User: The target is an IS66 family transposase from Bacteroidales, possibly just one domain. Where does this minibinder sit on it?

Target: MNEAKRNAQPVIDKIKEYIKSSAVVGFDESGLYCNKRLDWAWITQTVYYTLLFRADGRGSKVLADKFGDSLERMTAVTDRHSAYFALHFLNHQVCLAHLLRELQYLSELNTEQEWSGKVTCLFREAIHERNTNPNDVINKVSWIERLDNLLKQNIEGFGKKFITFKKGLVKCRDYIFNFLENPILD

Starting binder: SDPEEVARFFERNPDLYADLRRALREARAERPLDFGALRRRLEAIQRRHPVLGYLSPEQFQAAMSYLAS

Model: It lies across the target's strands, around D28, L32, I43, Q45 and R54, and reaches helices bearing I12 and R101. All structures and outcomes here are computed predictions about the interface, not measurements. Each design is compared with the parent sequence, meaning the best so far.

User: Binder D34 forms a salt bridge with target R101, and binder L42 packs against target I43. Is D34->E with L42->M worth synthesizing for tighter binding?

Model: No, it is predicted to bind worse. E34 keeps the bridge, but M42 moves to target L52, and binder G53 and Y54 lose their contacts. The longer side chains may unsettle the fit.

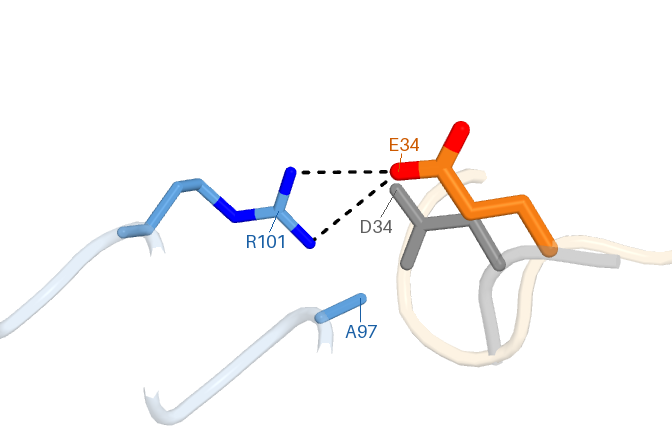
D34->E near target A97 and R101, with the old side chain gray, the new one orange and target residues blue. Here and below, any dashes link polar atoms that lie close in one sampled model; the description keeps to bonds found in a majority of the models.

User: Binder L55 hydrogen-bonds through its backbone to target R54, while Y66 has no steady contact. How's binding affected by L55->V and Y66->S?

Model: Negatively, in the prediction. The pose shifts, V55's backbone pairs with target N35 instead, and binder L38 leaves target Q45. The new bonds apparently don't repay that rearrangement.

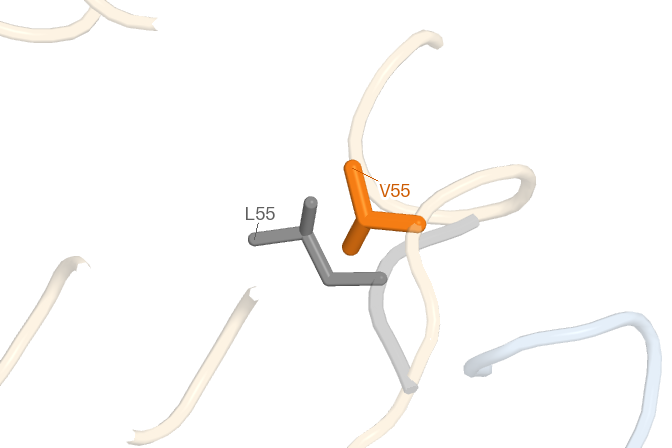
L55->V, with the old binder laid onto the new pose and no target residue close enough to draw.

User: Binder R39 forms salt bridges with target D28 and D79, R40 lies against the like-charged target R101, and S69 has no steady contact. Characterise the effect of R39->M, R40->H and S69->A.

Model: Very unfavourable: predicted binding suffers badly, and no reliable bound arrangement emerges. Removing R39's positive charge from beside the aspartates is a plausible cause, though the swaps aren't separated.

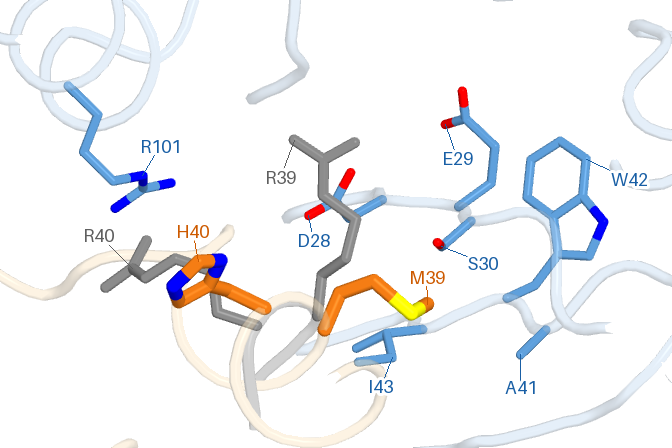
R39->M and R40->H near target D28, E29, S30 and R101.

User: Binder G36, in helix 3, only grazes target D28, H98 and R101. Does G36->R make the association less stable?

Model: Yes, much less stable, as modelled. R36 does hydrogen-bond to H98, but a large cation so near R101 probably brings crowding and repulsion.

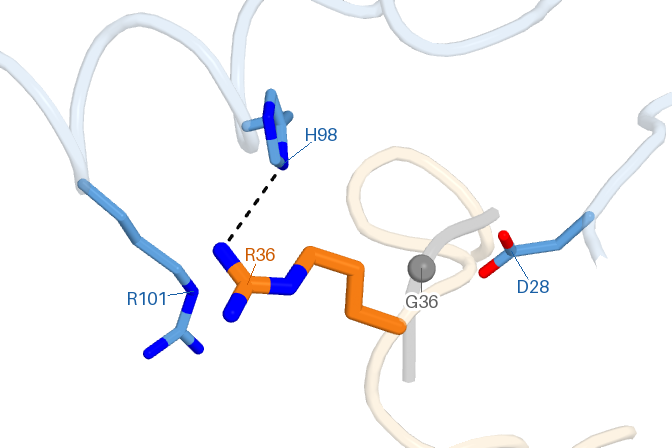
G36->R near target D28, H98 and R101.

User: Binder F35 rests on target G26, Q45 and V77, and F60 on target L52, F53 and R54. What happens to affinity with F35->Y and F60->W?

Model: Predicted affinity rises, making this the parent sequence. Y35 keeps the same partners, W60 trades L52 for target L32 and A41, and binder Q61 gains hydrogen bonds to the backbone of L52 and R54. Those additions may explain the gain, but neither swap can claim it alone.

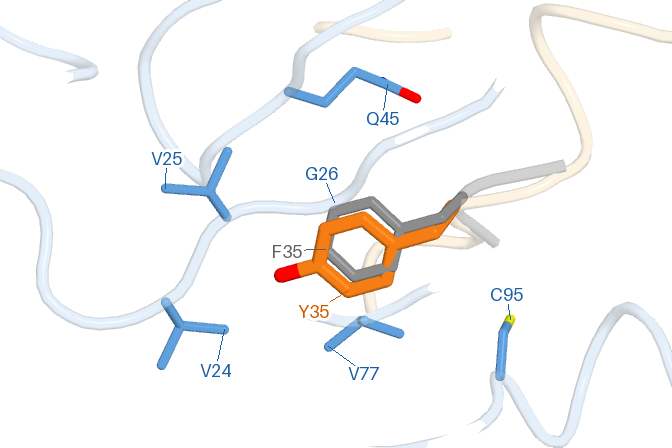
F35->Y near target G26, Q45 and V77.

User: Binder G36 still sits just at the edge of target D28, H98 and R101. Is G36->M likely to strengthen binding?

Model: No, it is predicted to be neutral, so glycine stays. M36 nestles against target D28, T78, C95 and H98, while binder R39 leaves target I43. A flexible, uncharged chain seems tolerated here, unlike arginine.

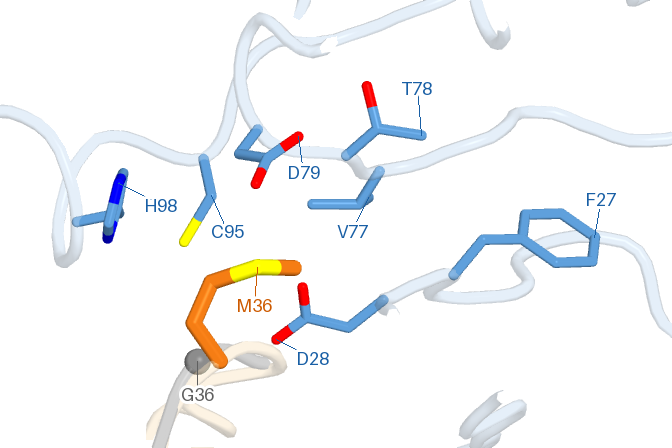
G36->M near target D28, T78, C95 and H98.

User: Binder R39 pairs with target D28 and D79, and binder G53 skims target Y33, C34 and N35. Is R39->L with G53->Y worth synthesizing?

Model: No, it is expected to bind far worse. Y53 gains packing on Y33 and backbone bonds to target N35 and K36. L39 fills much the same spot as arginine but cannot form salt bridges, again suggesting that this acidic patch needs a positive partner.

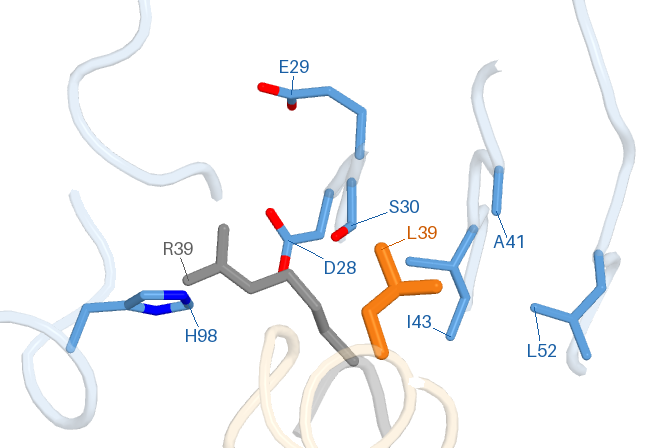
R39->L near target D28, E29, S30 and I43.

User: Binder G36 is close to target D28 and H98, and W60 covers target L32, A41, F53 and R54. How's binding affected by G36->H and W60->F?

Model: Negatively, by prediction. H36 hydrogen-bonds to target D79's backbone and F60 keeps most of tryptophan's partners, but binder L38, R39 and E43 each lose contact with a target neighbour. A rigid ring at 36 may displace helix 3, though F60 could contribute.

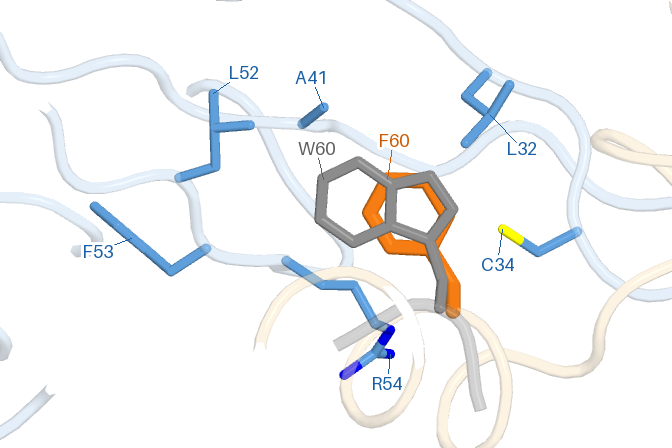
W60->F near target L32, C34, A41 and R54.

User: Characterise the effect of W60->Q alone, replacing the binder ring that lies on target L32, A41, F53 and R54.

Model: Favourable: predicted binding improves, and this becomes the parent sequence. Q60 hydrogen-bonds to R54, while binder P57, Q61 and M64 gain packing on target R37, R54 and A41 respectively. A slimmer polar residue probably suits this partly charged surface and lets helix 5 settle.

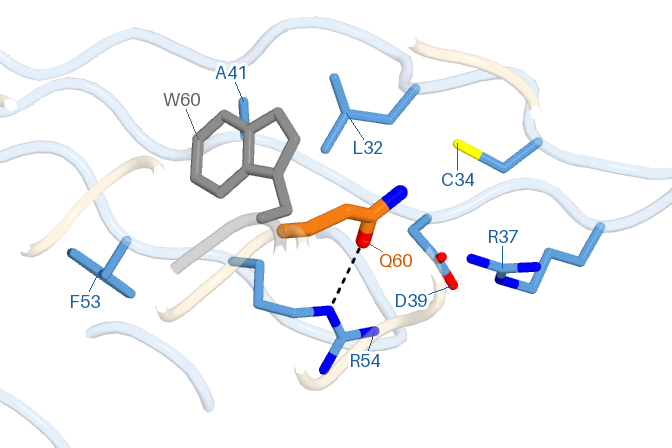
W60->Q near target L32, R37, A41 and R54.

User: Binder L38 packs against target I43 and Q45, E43 hydrogen-bonds to target S30, and Y54 has no steady contact. Do L38->F, E43->L and Y54->F make the association less stable?

Model: Yes, it is predicted to be far less stable, with no trustworthy placement of the binder. Phenylalanine may be too bulky at 38, and leucine cannot replace E43's hydrogen bond, but the cause is unresolved.

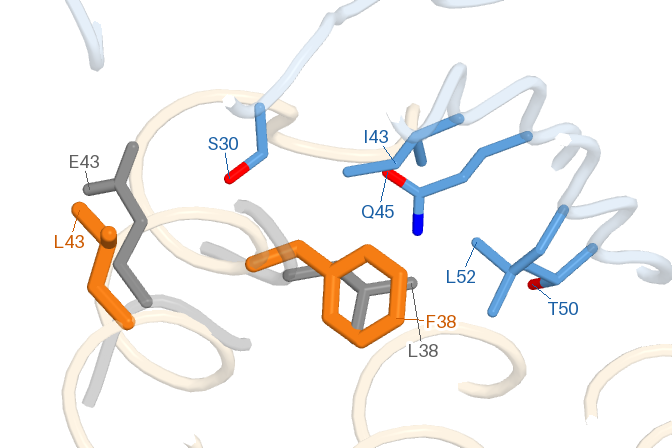
L38->F and E43->L near target S30, I43 and Q45, with the variant laid onto the earlier pose.

User: Binder Q46 hydrogen-bonds to the backbone of target G31 and Y33 and touches L32; Y54 is still unengaged. What happens to affinity with Q46->A and Y54->G?

Model: Computed affinity falls. A46 holds no steady contact, and binder Q60 loses its bond to target R54. Alanine cannot satisfy the strand's exposed backbone, and glycine may also loosen helix 4.

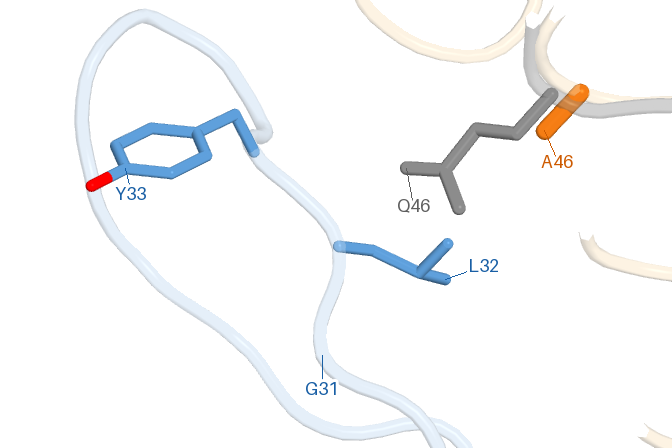
Q46->A near target G31, L32 and Y33.

User: Is L38->E likely to strengthen binding, changing only the binder leucine on target I43 and Q45?

Model: No, it is predicted to weaken it greatly, leaving no dependable bound structure. Burying a charge against nonpolar I43 is probably costly.

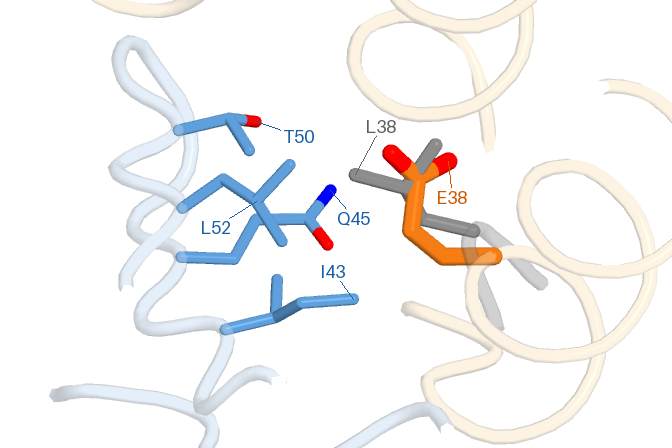
L38->E near target I43, Q45, T50 and L52.

User: Binder R31 bonds to target V47's backbone, L38 contacts target I43 and Q45, and Q46 holds target G31 and Y33. Is R31->P with L38->V and Q46->A worth synthesizing?

Model: No, predicted binding is far worse. P31 and A46 lose those hydrogen bonds, and the shorter V38 keeps I43 but misses Q45. The losses probably add up.

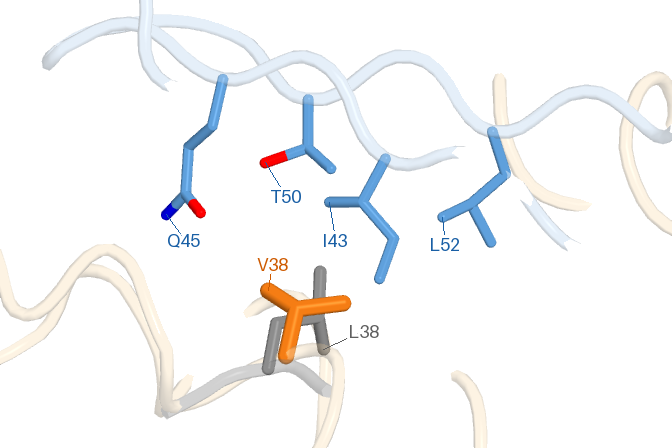
L38->V near target I43, Q45, T50 and L52.

User: Binder P3 touches target R6, E4 has no steady partner, and Q60 bonds to target R54. How's binding affected by P3->L, E4->Q and Q60->N?

Model: Positively, as modelled, so all three enter the parent sequence. N60 packs against target L32 and hydrogen-bonds to target D39, while L3 and Q4 have little or no contact. The shorter amide may fit better, though its effect isn't isolated.

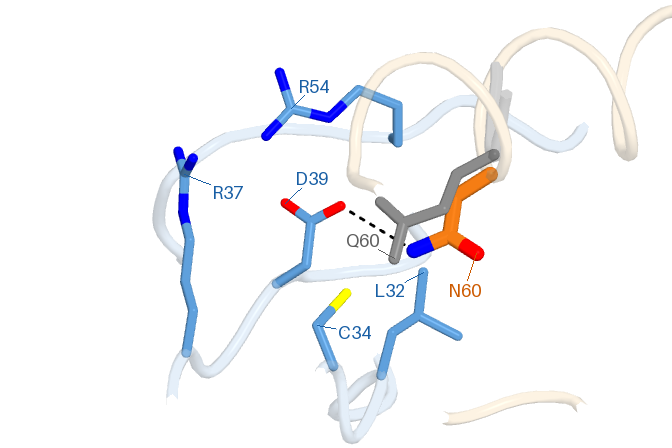
Q60->N near target L32, D39 and R54.

User: Binder A7, in helix 1, has no lasting contact with the target. Characterise the effect of A7->G.

Model: Neutral: predicted binding is about the same, and alanine stays. G7 only brushes target M1, so this position seems peripheral.

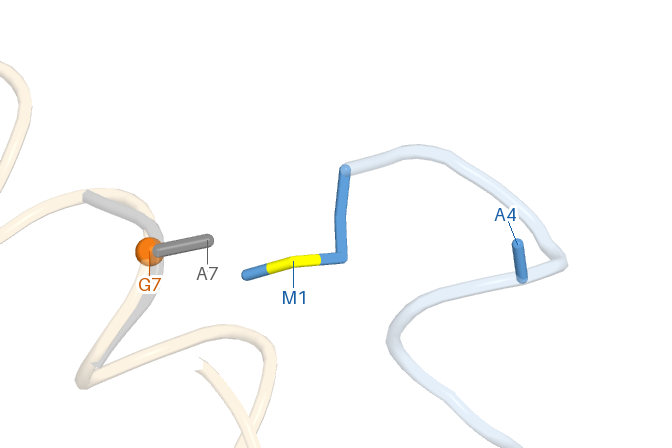
A7->G near target M1 and A4.

User: Binder Q46 bonds to target G31 and Y33, G53 pairs backbones with target N35, and P57 rests on target R37 and D39. Do Q46->W, G53->F and P57->Q make the association less stable?

Model: Yes, predicted stability drops. W46 bonds to target S30 instead, F53 adds packing on target Y33 and K36, and Q57 moves to target R54. Binder N60 loses L32 and D39. The added bulk seemingly cannot replace the lost polar contacts.

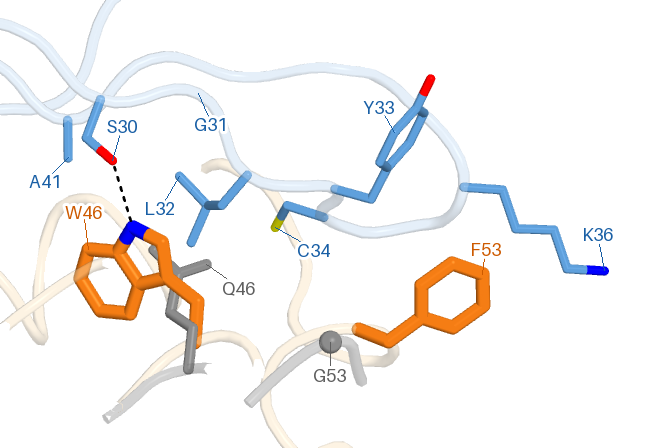
Q46->W and G53->F near target S30, L32, Y33 and K36.

User: Which design comes out best overall?

Model: The one carrying P3->L, E4->Q, F35->Y and F60->N. It is predicted to bind far better than the start, with a confidently modelled interface.

Final binder: SDLQEVARFFERNPDLYADLRRALREARAERPLDYGALRRRLEAIQRRHPVLGYLSPEQNQAAMSYLAS

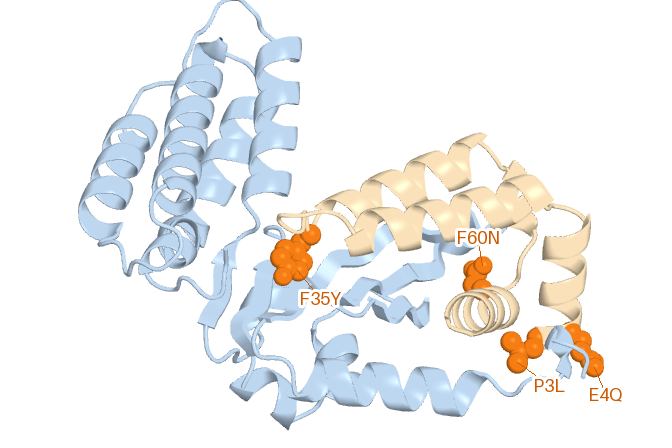
The final complex, with the target pale blue, the binder pale orange and changed side chains as orange spheres.

User: What does this target want from a binder?

Model: The predictions favor arginine at binder 39 for target D28 and D79, leucine at 38 against target I43 and Q45, and glutamine at 46 for the backbone of target G31 and Y33. At 60, they favor a modest amide over a large ring. The best design also keeps an aromatic at 35 over target G26 and V77, an acid at 34 facing target R101, and Q61 and M64 along the strand bearing target R54.

They argue against arginine at 36, a charge at 38, and giving up the polar contacts of 39 and 46 for nonpolar packing. The evidence is firmest for positions 36, 38 and 60, where swaps appear alone.